Side-chain swaps in a minibinder against a monooxygenase family protein

The target was an antibiotic biosynthesis monooxygenase family protein from Pseudomonadota, or possibly one domain of it.

Target sequence: MDETSPVERQLAAEAAPAVLINLLTLDGADKARFPEAWTGDARFMRRQPGIIPTQLHRAIGESPTCLNHALWESTGTFRAAFTHPEFTARLSAYPSTAVASLHLFQQVAANGICAG

Starting binder sequence: SINYEAMNEEDLEELKRLYRRYAAGAKRIKDAGLDKTPDGRREYNYLRMMKLITFLRIVDLKAVLAQKERERN

Every structure and every verdict on binding below was computed, and none was measured.

The first variant changed the binder's arginine 42 to lysine, in its second helix, and was predicted to be neutral. Arg42 had lain along the target loop of Pro95, Ser96 and Thr97. Lysine lost Ser96 but kept the other two, so another long, positive side chain apparently served about as well. The starting binder remained the working design.

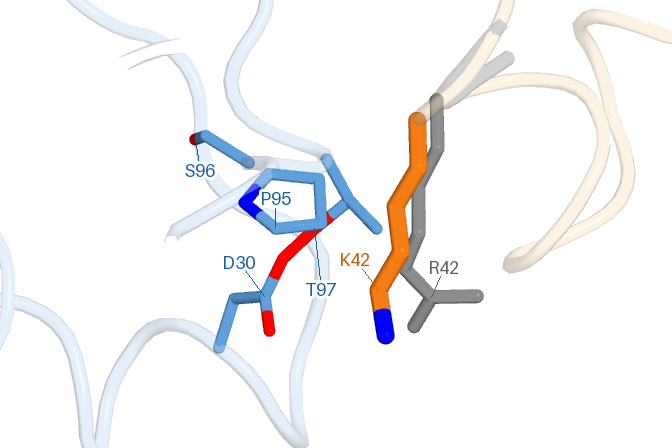
Arginine 42 to lysine beside target Asp30, Pro95, Ser96 and Thr97, with the old side chain gray, the new one orange and the target's residues blue. In every panel, a dashed line is a polar contact in that particular model; a bond that most other predictions lack is treated as absent in the text.

Swapping asparagine 45 to aspartate, one turn along the helix, was expected to hurt. Asn45 had hydrogen bonded to the target backbone at Ser96 and Ala98, whereas aspartate only grazed target Val99. Binder Arg42 also lost target Pro95. An amide can donate hydrogen bonds to backbone carbonyls and a carboxylate cannot, which probably explained the difference. Asn45 stayed.

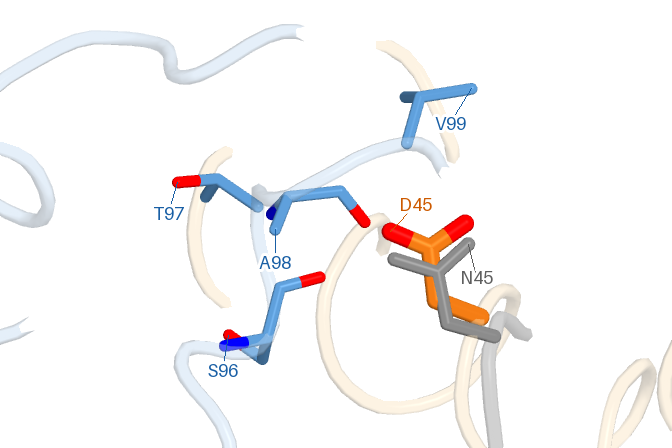
Asparagine 45 to aspartate, with target Ser96, Thr97, Ala98 and Val99.

The next variant combined arginine 41 to methionine with isoleucine 53 to leucine, and was expected to be a much weaker binder. Arg41 had rested against target Thr97, and Ile53 against Phe82, Thr83 and Thr88. The variant could not be placed reliably on the target. Losing the charge or altering the branching could have been responsible, and neither swap was kept.

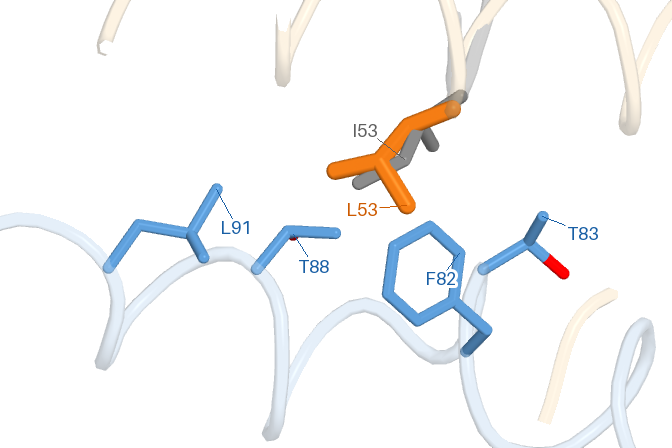
Isoleucine 53 to leucine, with target Phe82, Thr83, Thr88 and Leu91.

Arginine 41 to glutamine, together with arginine 57 to alanine, was predicted to be strongly deleterious. Again no dependable complex emerged. Arg57 had lain against target Thr83 and hydrogen bonded to its backbone and to Thr88, bonds that alanine's methyl group cannot make. That loss was a plausible cause, though inseparable from the change beside target Thr97. Both arginines stayed.

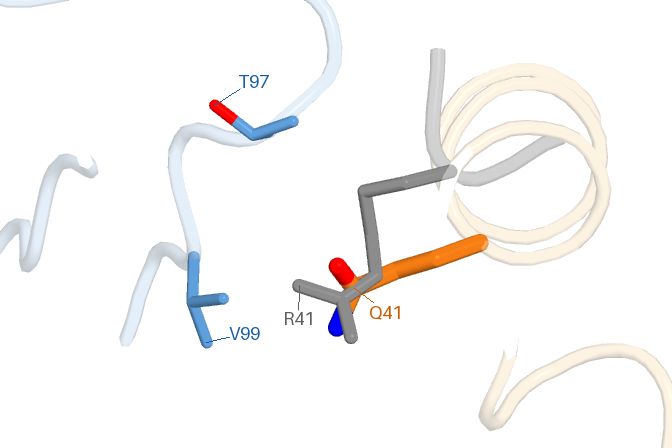
Arginine 41 to glutamine, with target Thr97 and Val99.

Changing arginine 57 to leucine and valine 59 to proline gave what was expected to be a weaker binder. Leucine still touched target Thr83 but made none of arginine's hydrogen bonds. Proline gave up valine's faint contact with target Ala12 and, lacking a backbone NH, may have disturbed the helix. Although binder Arg41 gained backbone hydrogen bonds to target Thr25 and Thr97, binder Met50 lost target Thr88, and binder Tyr19 and Phe55 lost target Met1. The pair was dropped.

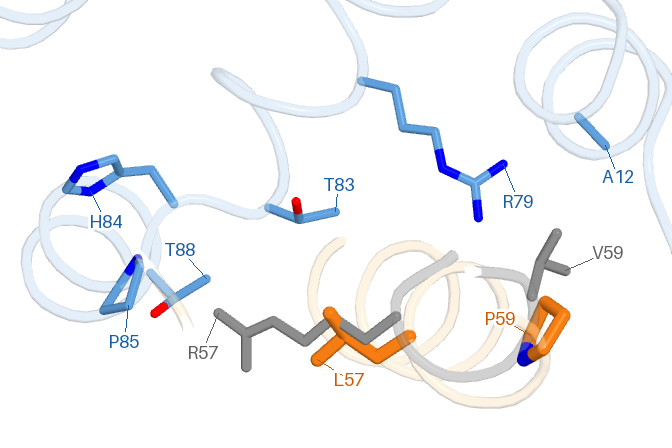
Arginine 57 to leucine and valine 59 to proline, with target Ala12, Arg79, Thr83, His84, Pro85 and Thr88.

Arginine 41 to histidine with leucine 56 to phenylalanine was expected to hurt badly. Leu56 had sat among target Leu11, Ala12, Arg79, Phe82 and Thr83, and the variant had no trustworthy placement. A rigid ring may have been too bulky for that enclosed spot, but histidine's shorter reach toward target Thr97 was another possible cause. The working design was unchanged.

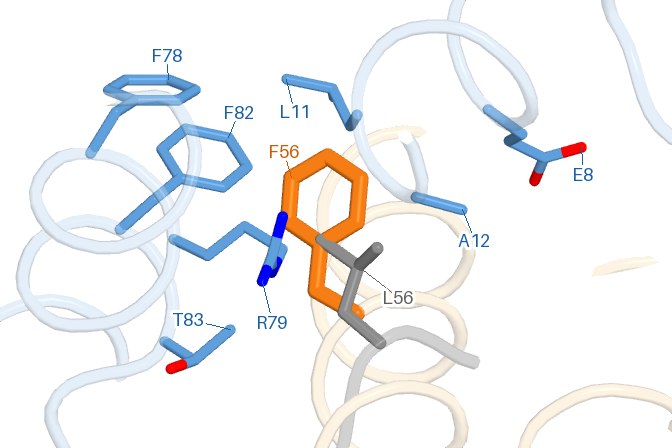
Leucine 56 to phenylalanine, with target Glu8, Leu11, Ala12, Phe78, Arg79, Phe82 and Thr83.

Alanine 63 to arginine, farther along the second helix, was predicted to be beneficial. Alanine had made no lasting contact, while arginine reached a hydrogen bond with the backbone of target Ala12 and a salt bridge with Glu14. These polar contacts apparently outweighed two like-charge approaches, of Arg63 to target Arg79 and of binder Arg42 to target Arg33. This variant became the working design.

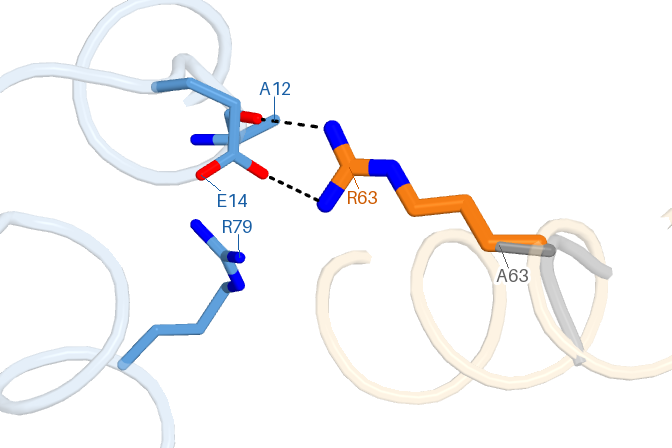
Alanine 63 to arginine, with target Ala12, Glu14 and Arg79.

A variant carrying proline 38 to lysine and arginine 63 to glutamine was expected to be a weaker binder. Position 38, early in the second helix, only brushed target Thr97 with either residue. Glutamine, shorter and uncharged, lost the bonds to target Ala12 and Glu14, which seemed the likelier cause. A backbone hydrogen bond between binder Ser1 and target His84 also disappeared. Neither swap was retained.

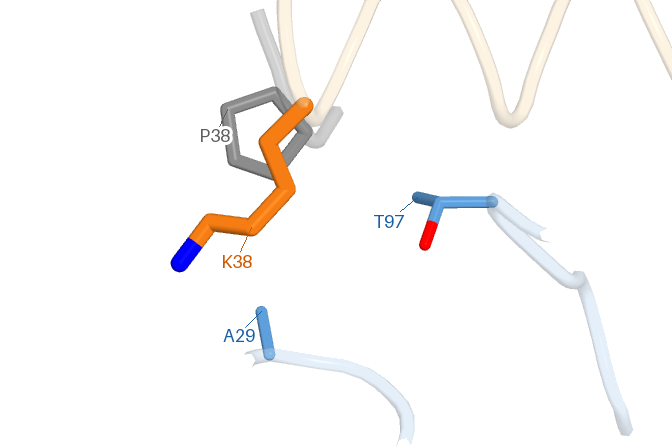
Proline 38 to lysine, with target Ala29 and Thr97.

For methionine 49 to lysine, the prediction was neutral. Met49, in the middle of the binding face, had touched target Phe82 and Leu91, and lysine kept only Leu91. Its run of methylene groups may have replaced enough of methionine's nonpolar surface to make the charge tolerable. The working design kept Met49.

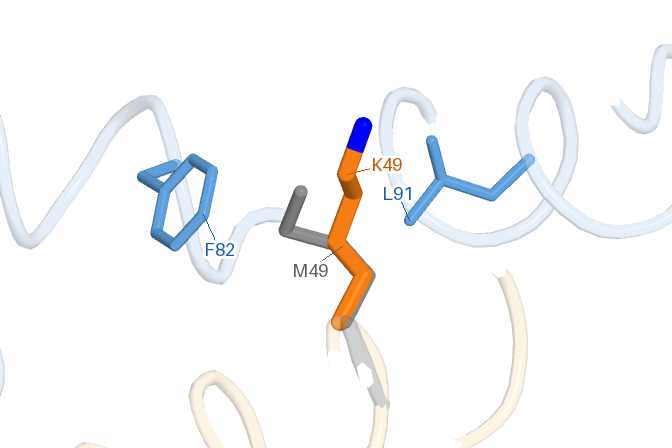
Methionine 49 to lysine, with target Phe82 and Leu91.

Pairing arginine 42 to lysine with tyrosine 46 to isoleucine was predicted to be deleterious. Tyr46 had covered target Leu91 and Ser92, but isoleucine reached only Ser92. Lys42 left target Pro95 and Thr97 and hydrogen bonded to the Ser92 backbone, while binder Asn45 lost its bond to target Ser96. Since the lysine alone had appeared neutral earlier, suspicion fell on the missing aromatic ring or on the combination. Both swaps were set aside.

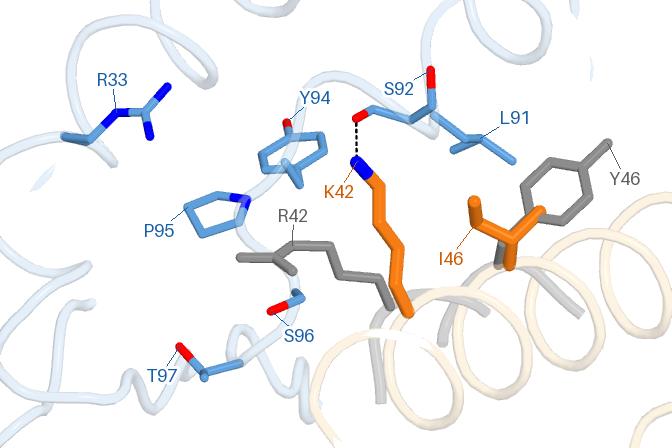
Arginine 42 to lysine and tyrosine 46 to isoleucine, with target Arg33, Leu91, Ser92, Tyr94, Pro95, Ser96 and Thr97.

Methionine 49 to glutamate, made with lysine 51 to histidine, was expected to help. Glutamate touched target Phe82 and Leu91 as methionine had, presumably through its aliphatic stem. Lys51 had only skimmed target Asp2 and Glu8, and histidine made no persistent contact. These contacts did not explain the gain, and neither swap could be credited alone. Both entered the working design.

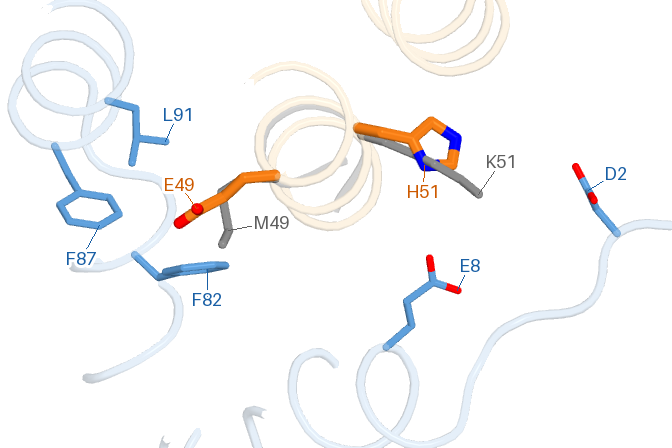
Methionine 49 to glutamate and lysine 51 to histidine, with target Asp2, Glu8, Phe82, Phe87 and Leu91.

With leucine 56 to glycine and glutamine 67 to arginine, the design was expected to be a stronger binder. Glycine kept only faint contact with target Leu11, Arg79 and Thr83, and position 67 had no steady partner before or after. New contacts appeared elsewhere: binder Tyr19, in the first helix, hydrogen bonded to target Glu8, binder Leu52 reached target Val7, and binder Val59 met target Arg79. Removing leucine's bulk may have let the helix settle closer, although a contribution from Arg67 could not be excluded. The pair was carried forward.

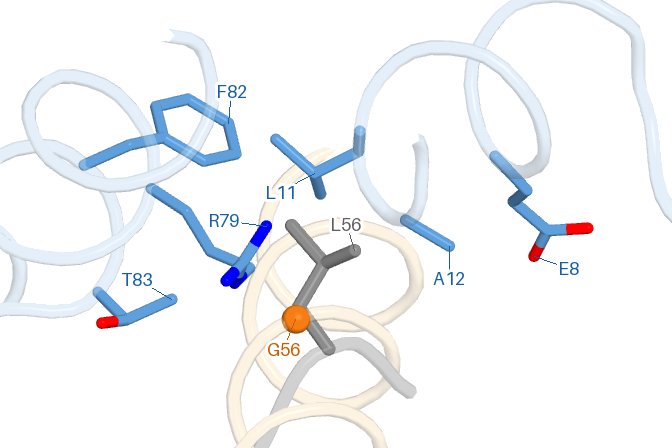
Leucine 56 to glycine, with target Glu8, Leu11, Ala12, Arg79, Phe82 and Thr83.

Tyrosine 46 to glutamate plus valine 59 to glutamate was predicted to be highly deleterious. Glu46 hardly reached target Leu91 and Ser92, where the ring had lain. Glu59 kept valine's contact with target Ala12 but lost Arg79, forming no salt bridge despite the opposite charges. Binder Arg42 and Met50 also lost target Pro95 and Thr88, respectively. Carboxylates seemed poor substitutes for close nonpolar contact at one or both sites, and the pair was discarded.

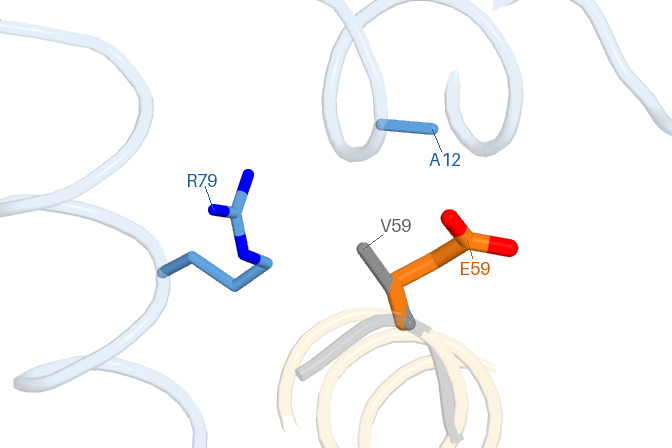
Valine 59 to glutamate, with target Ala12 and Arg79.

Swapping asparagine 45 to leucine and leucine 52 to threonine was expected to hurt greatly. Leu45 touched target Val99 but could not replace the hydrogen bonds to Ser96 and Ala98. Leu52 had spanned target Val7, Glu8, Leu11 and Phe82, of which the smaller, polar threonine kept only Phe82. The binder shifted on the target, plausibly because both a polar anchor and a hydrophobic one had been weakened. The working design stood.

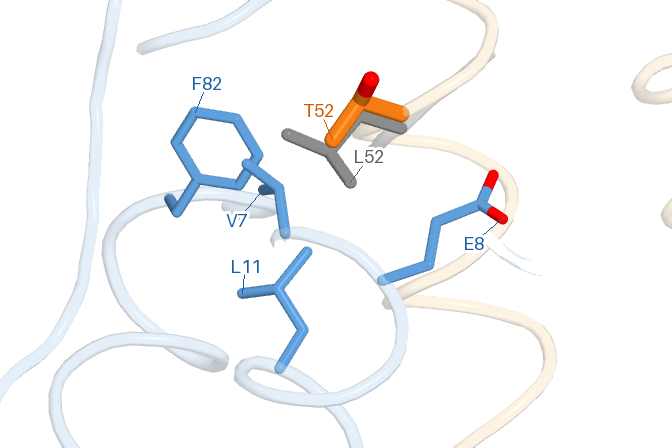
Leucine 52 to threonine, with target Val7, Glu8, Leu11 and Phe82.

Arginine 63 to tryptophan gave what was expected to be a far weaker binder. In the working design, Arg63 still hydrogen bonded to the backbone of target Ala12 and lay near Arg79, although the Glu14 salt bridge was no longer evident. With tryptophan, the binder's position became uncertain. A broad, stiff ring probably could not mimic arginine's flexible reach and may have crowded the site. Arg63 was kept.

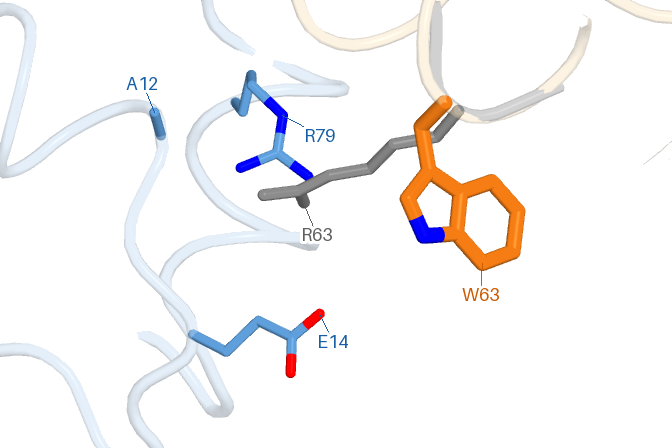
Arginine 63 to tryptophan in superimposed designs, with target Ala12, Glu14 and Arg79.

On its own, arginine 57 to glutamate was predicted to be deleterious. Like leucine earlier, glutamate touched target Thr83 but lost the hydrogen bonds to its backbone and to Thr88, and binder Met50 again lost Thr88. This isolated swap suggested that the site needed a long hydrogen-bond donor, with contact alone being insufficient. Arginine remained.

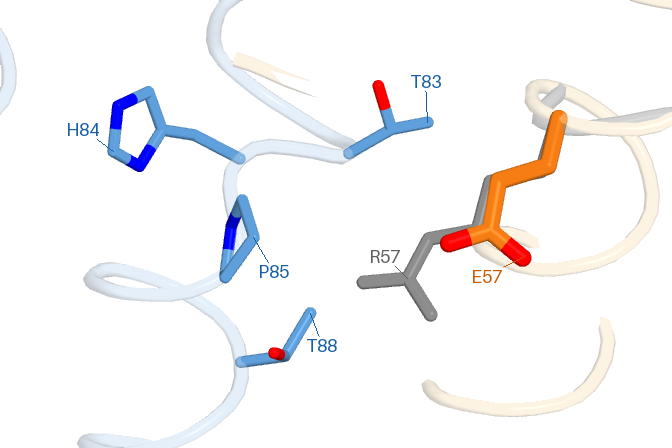
Arginine 57 to glutamate, with target Thr83, His84, Pro85 and Thr88.

The combination of arginine 41 to histidine and isoleucine 53 to valine was expected to hurt severely. No reliable binding arrangement was found. Valine, a carbon shorter, may have underfilled the space against target Phe82, Thr83 and Thr88. However, every variant that replaced Arg41, beside target Thr97, had fared this badly, and each had carried a second swap, so the cause stayed unresolved. Neither change was adopted.

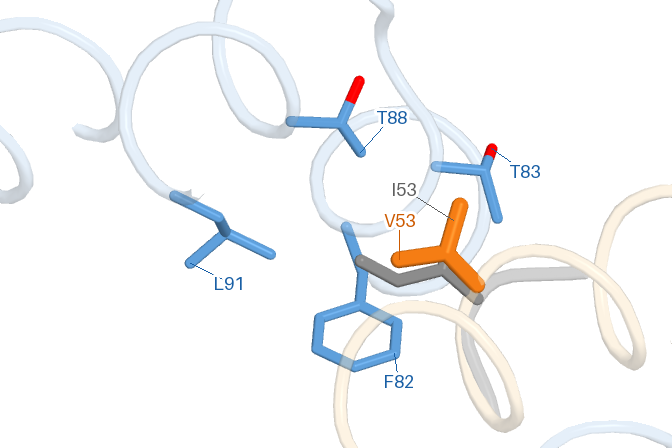
Isoleucine 53 to valine in superimposed designs, with target Phe82, Thr83, Thr88 and Leu91.

Tyrosine 46 to arginine with glycine 56 to alanine was expected to yield a much weaker binder. The binder took up a different position, in which Arg46 had no steady contact in place of tyrosine's with target Leu91 and Ser92. Ala56 met target Val7 and Glu8, whereas glycine had lain lightly by Leu11, Arg79 and Thr83. Since even leucine had been accommodated at 56 in earlier designs, losing the tyrosine seemed the likelier cause, though this was not isolated. The variant was rejected.

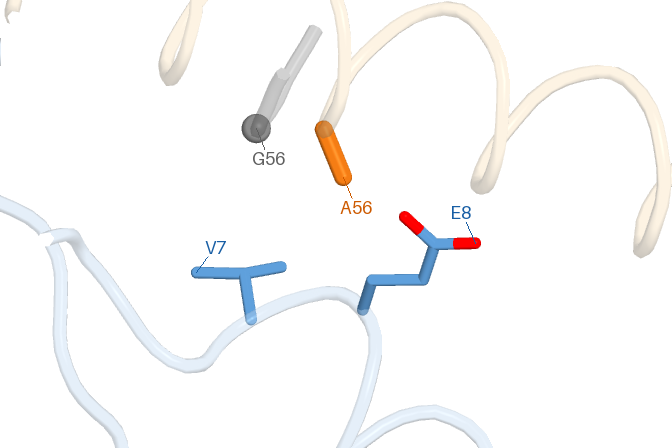
Glycine 56 to alanine in superimposed designs, with target Val7 and Glu8.

The best design overall therefore carried five swaps: methionine 49 to glutamate, lysine 51 to histidine, leucine 56 to glycine, alanine 63 to arginine and glutamine 67 to arginine. It was expected to be a far stronger binder than the start, and its interface was modelled with confidence.

Final binder sequence: SINYEAMNEEDLEELKRLYRRYAAGAKRIKDAGLDKTPDGRREYNYLREMHLITFGRIVDLKRVLARKERERN

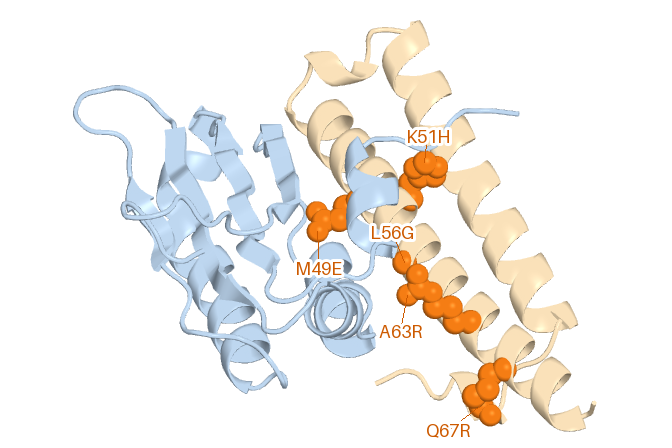
The whole final complex, with the target pale blue, the binder pale orange and the side chains that differ from the start as orange spheres.

The predictions favored a binder whose second helix presented a nonpolar middle flanked by hydrogen-bond donors. In the middle, binder Leu52 met target Val7, Glu8, Leu11 and Phe82, binder Ile53 met Phe82, Thr83 and Thr88, and the ring of binder Tyr46 covered Leu91 and Ser92. Binder Val59 lay against target Ala12 and Arg79. Replacing any of these accompanied a predicted loss, though always alongside another swap. Position 49 tolerated long side chains of either charge, and glycine at 56 was favored in company with Arg67.

The clearest preferences, from single swaps, were for the binder's donors: Asn45 for the target backbone at Ser96 and Ala98, Arg57 for Thr83 and Thr88, and Arg63 for the Ala12 backbone. Binder Arg41 and a long, positive residue at 42 lined the target loop around Thr97, while binder Asp60, never varied, formed a salt bridge with target Arg79. The predictions argued against acids at 45 or 57 and a bulky ring at 63. With less certainty, they also disfavored replacing Arg41 or Tyr46, shrinking 52 or 53, phenylalanine at 56, and proline or glutamate at 59.